Side-chain replacements in a nanobody against a Chloroflexota LigA subunit domain

A binder at this site had to cover exposed nonpolar side chains, including two tryptophans, while finding partners for the charged residues and backbone groups around them. Burying nonpolar surface is generally favorable, but taking polar groups out of water is costly unless they gain new hydrogen bonds. The target was an extradiol ring-cleavage dioxygenase LigAB LigA subunit domain-containing protein from a Chloroflexota bacterium, and the binder was a 116-residue nanobody (VHH). All structures and changes in binding were computed, and none was checked by experiment.

Target sequence: MSLRALIDVTTKLMTDGEYRNLLVNDPEAALGQFNLSPGEREAVRSRDQWLLEECGLEEWTARWMTSLR

Starting nanobody: EVQLVESGGGLVQAGGSLGLSCSASGLIFSLQLMGWYRQAPGKQREFVARIYGDGSADYADTVKGRFTISRDNAKNTVYLQMNSLKPEDTAVYYCSSLDLIGGPYWGQGTLVTVSS

Computed backbone of the complex, before any changes:
């Protein structure tokens, strides 16, 4: 179940620049509509590479997510 | 079944220009975060440029103003235009598609050699 939500968030980040800005500026608003587990939510909110990889993201995808500002 | 095939590498003198292409198949191209990475001998693979599904792009600081990434969704192709080339740009350049599931995907690489 949470794997689907993480995929949806990642896909939206890859295709929607306004959503990328929202995640950076107001992560609660960006993530609140997705059924993420607490660990997935913290990983994406913090954009911490180790936490993202623990959620199943591949190293280079996680590195990309850490670069979002 | 995803395939990324780079082309356009070669030998070029410093100050010159070179255009790279990457043809993609087996994925929904318009949704993909496409990019270019490079690896010089004895070094780790490093980020060069990426282009989002919405057409926006990011660049490594070392290539900003010299390199331009673009995409043609009708041809499932991503491009890297490299201008003002320096010997330190010498590397094998890899096309990439980042993905949570099944990826990342990498091409076989195309060699760019910049002579001084």
């Amino acid at each position: 179940m949470s794997l689907r939500a993480l995929i949806d968030v990642t896909t939206k980040l890859m295709t929607d620049g306004e959503y990328r800005n929202l995640l950076v500026n107001d992560p609660e608003a960006a993530l609140g509509q997705f059924n993420l587990s607490p660990g997935e939510r913290e990983a994406v909110r913090s954009r911490d590479q180790w936490l993202l990889e623990e959620c199943g993201l591949e190293e280079w995808t996680a590195r990309w997510m850490t670069s979002l500002r | 079944e995803v395939q990324l095939v780079e082309s356009g590498g070669g030998l070029v003198q410093a100050g010159g220009s070179l255009g790279l292409s990457c043809s993609a198949s087996g994925l929904i191209f318009s949704l993909q975060l496409m990019g270019w990475y490079r690896q010089a001998p004895g070094k780790q693979r490093e980020f060069v440029a990426r282009i989002y599904g919405d057409g926006s792009a990011d660049y490594a600081d070392t290539v900003k103003g010299r390199f331009t990434i673009s995409r043609d969704n009708a041809k499932n192709t991503v491009y890297l235009q490299m201008n003002s080339l320096k010997p330190e740009d010498t590397a094998v350049y890899y096309c990439s598609s980042l993905d949570l599931i099944g990826g990342p995907y990498w091409g076989q690489g195309t060699l760019v050699t910049v002579s001084s």

Residues were numbered sequentially along each chain, without an antibody numbering scheme. In the starting model, the nanobody's CDR1 and CDR2 loops met target M14, T15, R20 and W64, while CDR3 reached target L6, I7, L57, E58 and T61. Framework residues Y37, R45 and W106 lay against target W60. Each trial made one or more replacements in the best nanobody so far, called the working design, and was compared with it.

Trial 1. D99R reversed the charge of a CDR3 residue whose backbone formed a hydrogen bond with target T61. The variant was predicted to perform far worse than the working design and was discarded. It could not be placed reliably on the target. Because the original contact came from the backbone, it offered no clear explanation for the effect of changing the side chain.

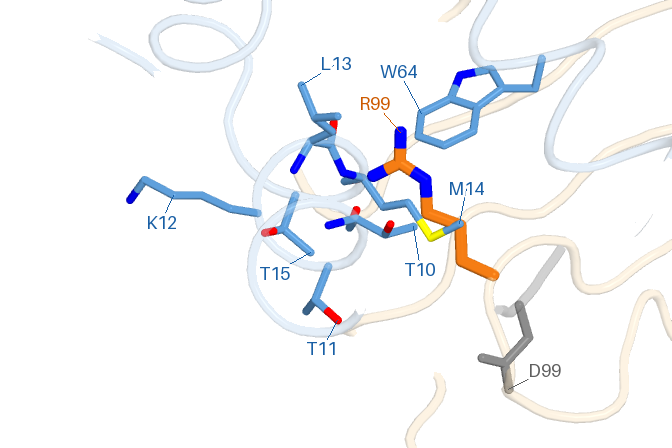
D99R overlaid on the earlier pose near target T10, T11, M14 and W64, with the old side chain gray, the new one orange and target residues blue. Dashes in these pictures mark polar contacts in a single prediction; a bond that most other predictions lack is treated as absent in the text.

Trial 2. L100P replaced a CDR3 leucine that rested against target L6, I7 and L57. It made for a better predicted binder and entered the working design. The proline kept the contact with I7 and exchanged L6 and L57 for T10, T11 and M14. Its compact nonpolar ring may have sat more closely against this helical face, and its restricted backbone may have helped shape the loop.

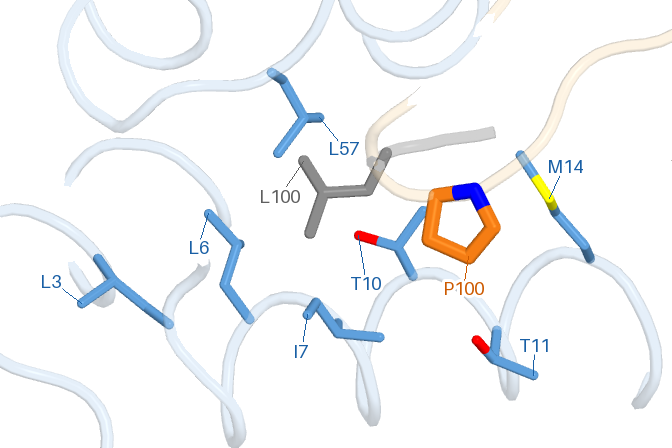
L100P with target L6, I7, T10, T11, M14 and L57.

Trial 3. L31R changed a CDR1 residue that only grazed target M14 and T15, and S56R changed a CDR2 serine hydrogen-bonded to target R20. Predicted binding was severely impaired, and neither replacement was kept. No dependable binding arrangement emerged. Arginine at position 56 would have put a positive charge beside R20 in place of a hydrogen-bond acceptor, a plausible penalty, although its effect was not separated from that of L31R.

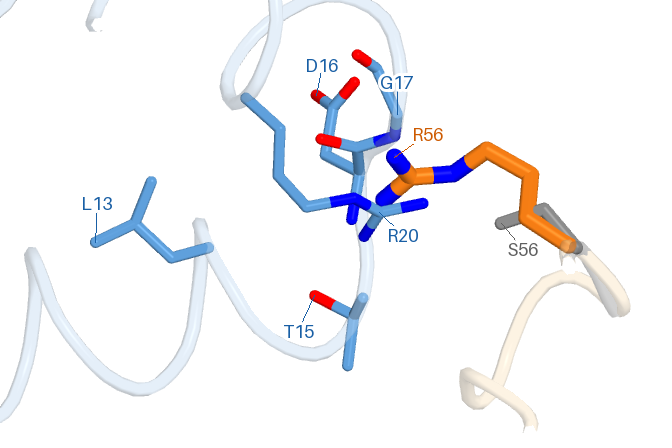
S56R overlaid on the earlier pose near target D16, G17 and R20.

Trial 4. L33Y and G53F introduced two aromatic rings. In CDR1, L33 had contacted target M14 and W64, and in CDR2, G53 had shared a backbone hydrogen bond with M14. The pair was flagged for a large predicted loss of affinity and was dropped. The model left the variant's position uncertain. Either ring could have crowded the surface around M14, and phenylalanine may also have disfavored a backbone shape open to glycine.

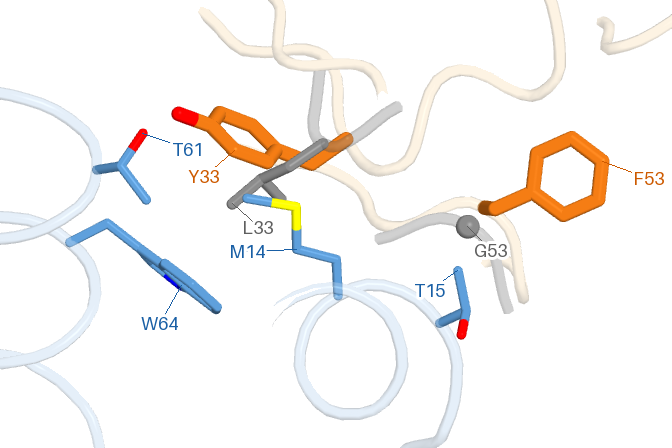
L33Y and G53F overlaid on the earlier pose near target M14, T15 and W64.

Trial 5. D99R and G102R were made together in CDR3, where D99 now lay loosely against target M14 and T61 and G102 had no consistent contact. The variant's predicted affinity increased, and both replacements were carried forward. The backbone of R99 bonded to T61, while R102 only brushed target E58. Binder P100 gained a backbone hydrogen bond with E58 and lost its contact with T11. Neither arginine formed a salt bridge, so a reseated loop or a general attraction to the acidic region around E58 seemed more likely. D99R had fared very differently in trial 1, which suggested that its effect depended on P100, R102 or both.

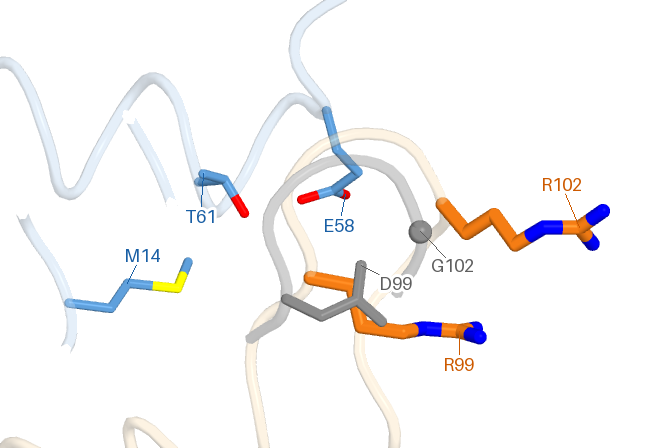
D99R and G102R with target M14, E58 and T61.

Trial 6. P100Y replaced the CDR3 proline, which lay against target I7 and T10 and bonded through its backbone to E58. The variant was predicted to perform far below the working design, so proline stayed. No well-defined complex was obtained. Tyrosine was probably too bulky for the space between the loop and the target helix.

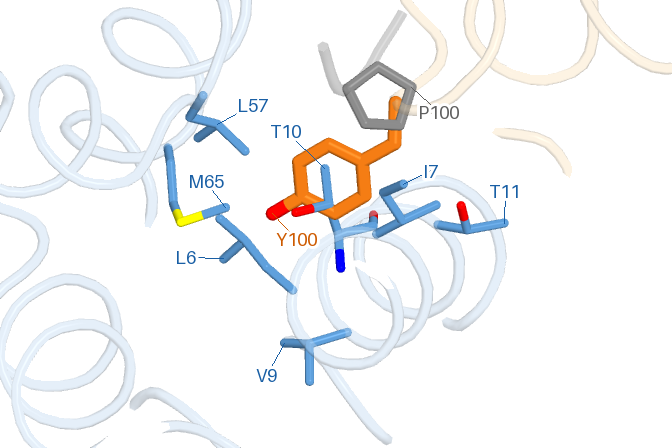
P100Y overlaid on the earlier pose near target L6, I7, T10 and L57.

Trial 7. L33G removed the CDR1 side chain that met target M14 and W64, and P100I changed the CDR3 residue contacting I7, T10 and E58. Together they made for a much worse predicted binder and were set aside. The docking of the variant was unresolved. Glycine would have left a gap beside two large nonpolar target residues, which could account for the loss, but this trial alone did not distinguish the two replacements.

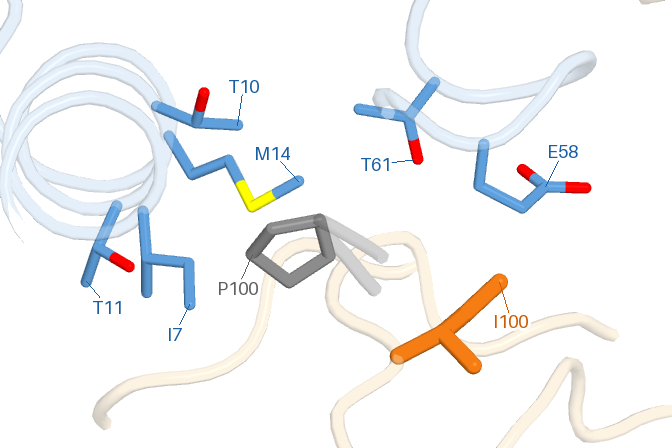
P100I overlaid on the earlier pose near target I7, T10, M14 and E58.

Trial 8. L33R in CDR1 and R50L in CDR2 swapped the side chains of two residues that both contacted target W64, with L33 also touching M14. Binding was predicted to be greatly impaired, and the swap was not retained. The model gave no trustworthy orientation. Burying a charge against M14 and W64 was a likely cost. All three variants at position 33 had now lost heavily, consistent with a preference for a medium-sized nonpolar residue, although each carried a second replacement.

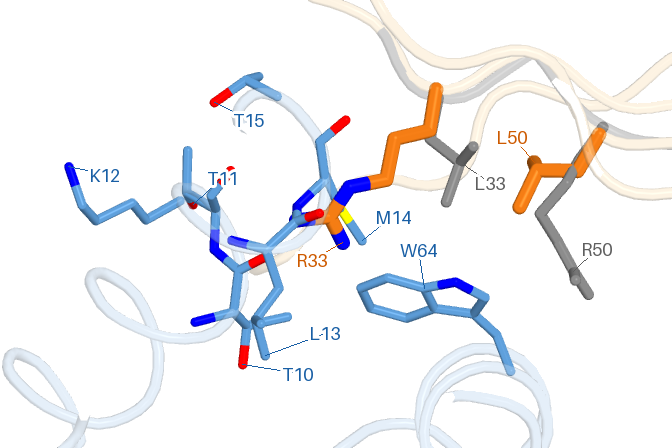
L33R and R50L overlaid on the earlier pose near target M14, T15 and W64.

Trial 9. R99D restored aspartate at the CDR3 position whose backbone bonded to target T61, and G103R replaced a nearby glycine at the fringe of target E58. The prediction flagged a large affinity loss, and the working design stood. D99 made only glancing contact with M14 and T61, R103 remained marginal to E58, and binder P100 lost its backbone bond to E58. Both backbone bonds gained in trial 5 were therefore absent. This suggested that R99 helped seat the loop in this background, although G103R had changed at the same time.

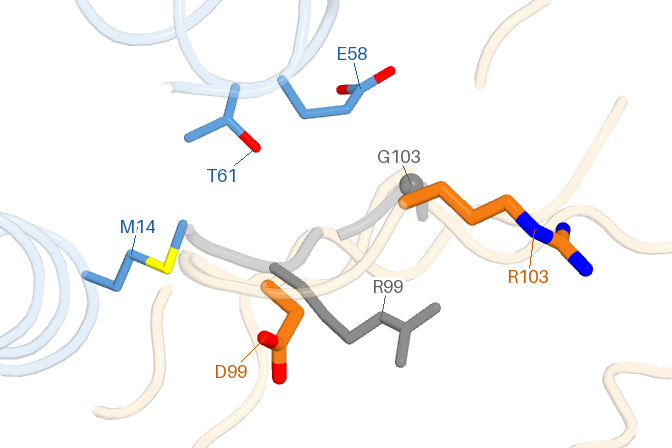
R99D and G103R with target M14, E58 and T61.

Trial 10. L98R placed arginine at a CDR3 position that contacted both target tryptophans, W60 and W64. The variant's predicted affinity decreased sharply, and leucine was kept. The nanobody had no reliable placement. Arginine can stack on aromatic rings, but here its length and the cost of burying its charge probably outweighed any such benefit.

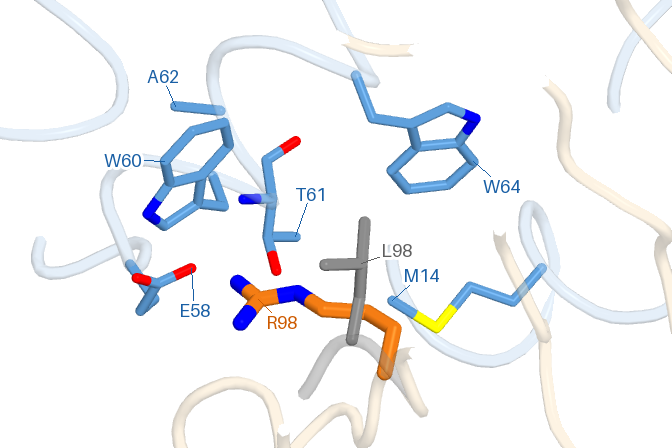
L98R overlaid on the earlier pose near target W60, T61 and W64.

Trial 11. R50I changed the CDR2 arginine lying against target W64, and P100I again changed the CDR3 proline contacting I7, T10 and E58. The variant was predicted to perform on par with the working design and was not adopted. I50 still touched W64, and I100 kept the proline's contacts while adding T11 and M14. In CDR2, however, G53 lost its backbone bond to M14, and D54 lost its contact with T15 and its bond to the backbone of G17. Gains in one loop may have offset losses in the other. Isoleucine could evidently be accommodated at position 100, which made L33G the likelier cause of the result in trial 7.

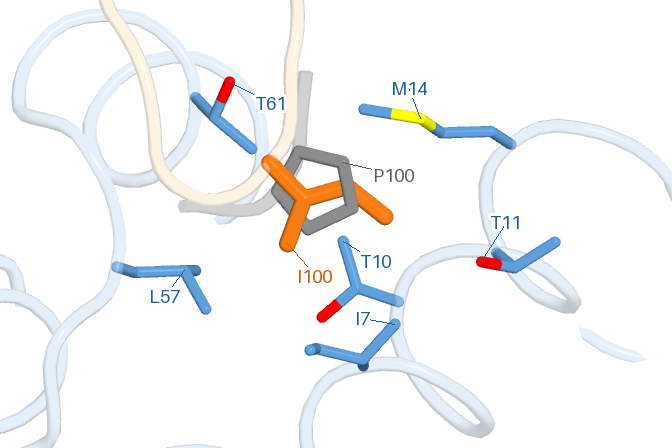
P100I with target I7, T10, T11 and M14.

Trial 12. Y52R replaced a CDR2 tyrosine that lay against target M14, R20 and W64 and also hydrogen-bonded to W64. It made for a far worse predicted binder and was rejected. How the variant would sit on the target remained unclear. The replacement removed a ring and hydroxyl that seemed well matched to this partly polar surface, and it probably brought a positive charge close to R20.

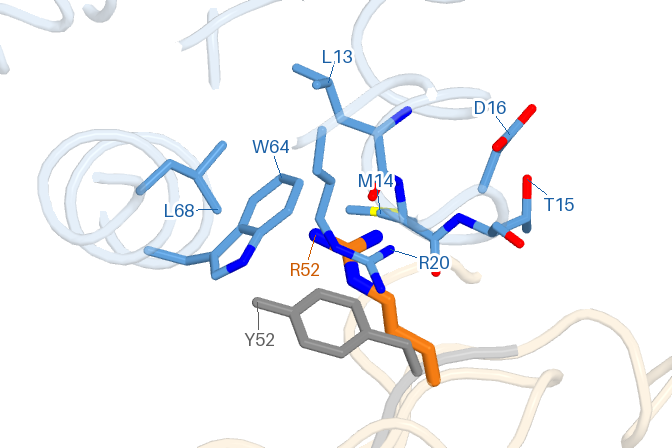
Y52R overlaid on the earlier pose near target M14, R20 and W64.

Trial 13. D54S and S56V changed two polar CDR2 residues. D54 had touched target T15, bonded to the backbone of G17 and formed a salt bridge with R20, to which S56 was also hydrogen-bonded. Modelled binding was strongly impaired, and both original residues stayed. No credible complex was found. Losing both the negative charge at position 54 and the hydroxyl at position 56 probably left R20 poorly paired, although the share of each replacement was unknown.

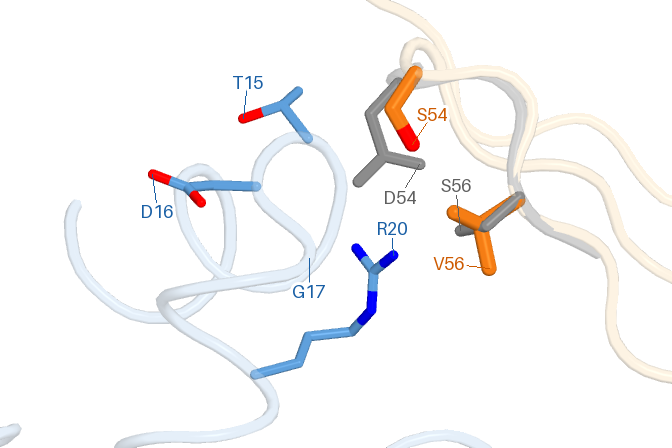
D54S and S56V overlaid on the earlier pose near target T15, G17 and R20.

Trial 14. D54E lengthened the CDR2 acid that contacted target T15, G17 and R20, and I101L reshaped a CDR3 side chain resting on target L3 and I7. The pair was flagged as having little predicted effect on affinity and was not taken forward. E54 kept the salt bridge with R20 but not the T15 and G17 contacts, and binder G53 lost its backbone bond to M14. L101 met L3 and I7 as before. Together with trial 13, this suggested that pairing with R20 mattered more than the neighboring backbone bonds.

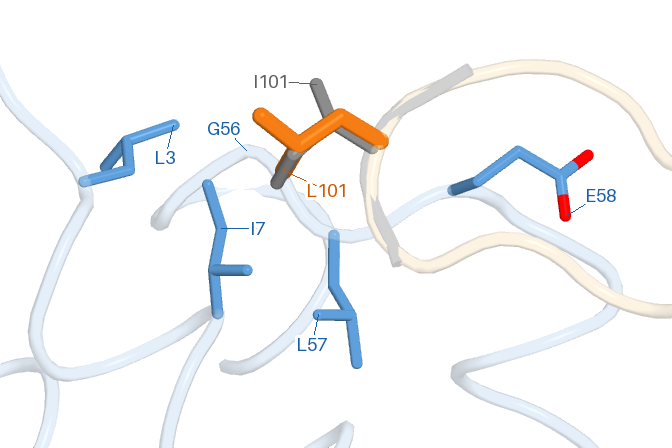
I101L with target L3, I7 and L57.

Trial 15. Y52W enlarged the CDR2 ring beside target M14, R20 and W64, and I101F added an aromatic ring at the CDR3 position touching L3 and I7. The variant's computed affinity fell steeply, and it was discarded. Its contacts could not be assigned with confidence. Either larger side chain may have fitted poorly, and tryptophan also lacked the tyrosine hydroxyl that probably supplied the hydrogen bond to W64.

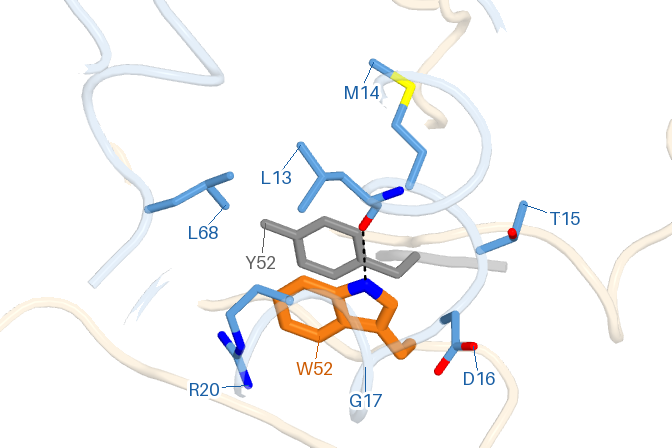
Y52W with target M14, T15 and R20.

Trial 16. Q32Y replaced a CDR1 glutamine with no persistent target contact, and G103R again replaced the CDR3 glycine that skimmed target E58. The variant was predicted to perform better than the working design, and both replacements were adopted. Y32 lay against target T11, M14 and T15, and binder D54 gained a hydrogen bond to the backbone of target D16. R103 still made only slight contact with E58. The extra surface covered by the tyrosine was the most plausible source of the gain, though it was not tested alone. G103R was at least compatible with an improvement, which pointed toward R99D as the main liability in trial 9.

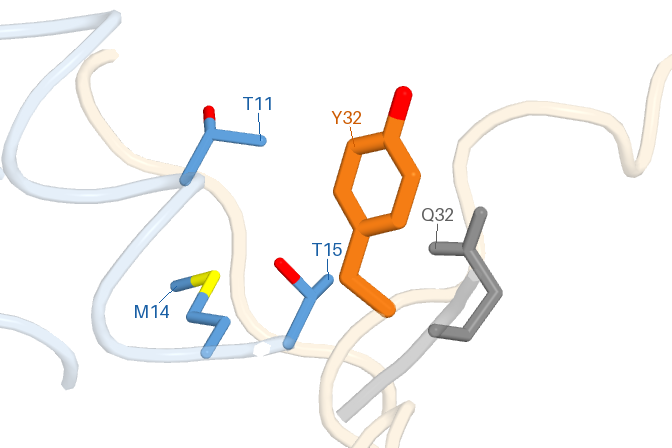
Q32Y with target T11, M14 and T15.

The best design overall came from trial 16 and carried Q32Y, D99R, L100P, G102R and G103R. It was predicted to bind far better than the starting nanobody, and its interface was modelled with confidence. One possible liability was that framework residue K64 of the binder lay close to the like-charged target R69.

Final nanobody: EVQLVESGGGLVQAGGSLGLSCSASGLIFSLYLMGWYRQAPGKQREFVARIYGDGSADYADTVKGRFTISRDNAKNTVYLQMNSLKPEDTAVYYCSSLRPIRRPYWGQGTLVTVSS

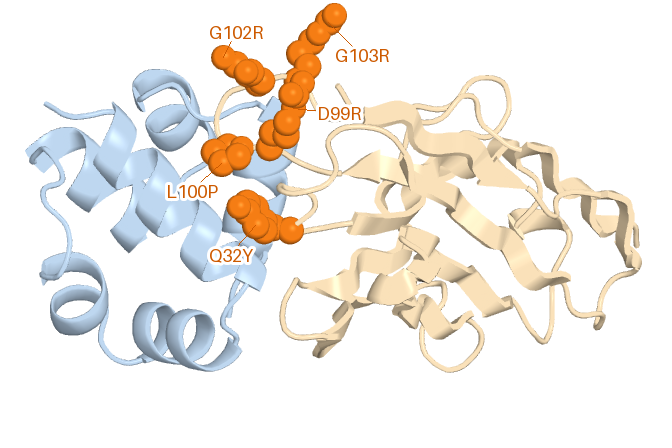
The final complex, with the target pale blue, the binder pale orange and side chains differing from the start shown as orange spheres.

The predictions favored a binder that covered target M14, W60 and W64 with closely fitting side chains: leucine at binder positions 33 and 98, and tyrosine at 52. Framework residues Y37, R45 and W106 and CDR3 residue P104 also covered W60 but were never varied. At target R20, the predictions favored an acid at position 54 and a small hydrogen-bonding residue at 56. Along the target's first helix, they favored proline or possibly isoleucine at 100, an aliphatic residue at 101 and, in the combination tested, tyrosine at 32. Arginines at 99, 102 and 103 accompanied the gains but formed no salt bridges, and R99 was favored only alongside P100 and R102, where the CDR3 backbone bonded to target E58 and T61. The predictions argued against burying charge beside the tryptophans, bringing positive charge to R20 or removing its partners, opening a gap at position 33, and putting larger aromatic rings at positions that already fitted against the target.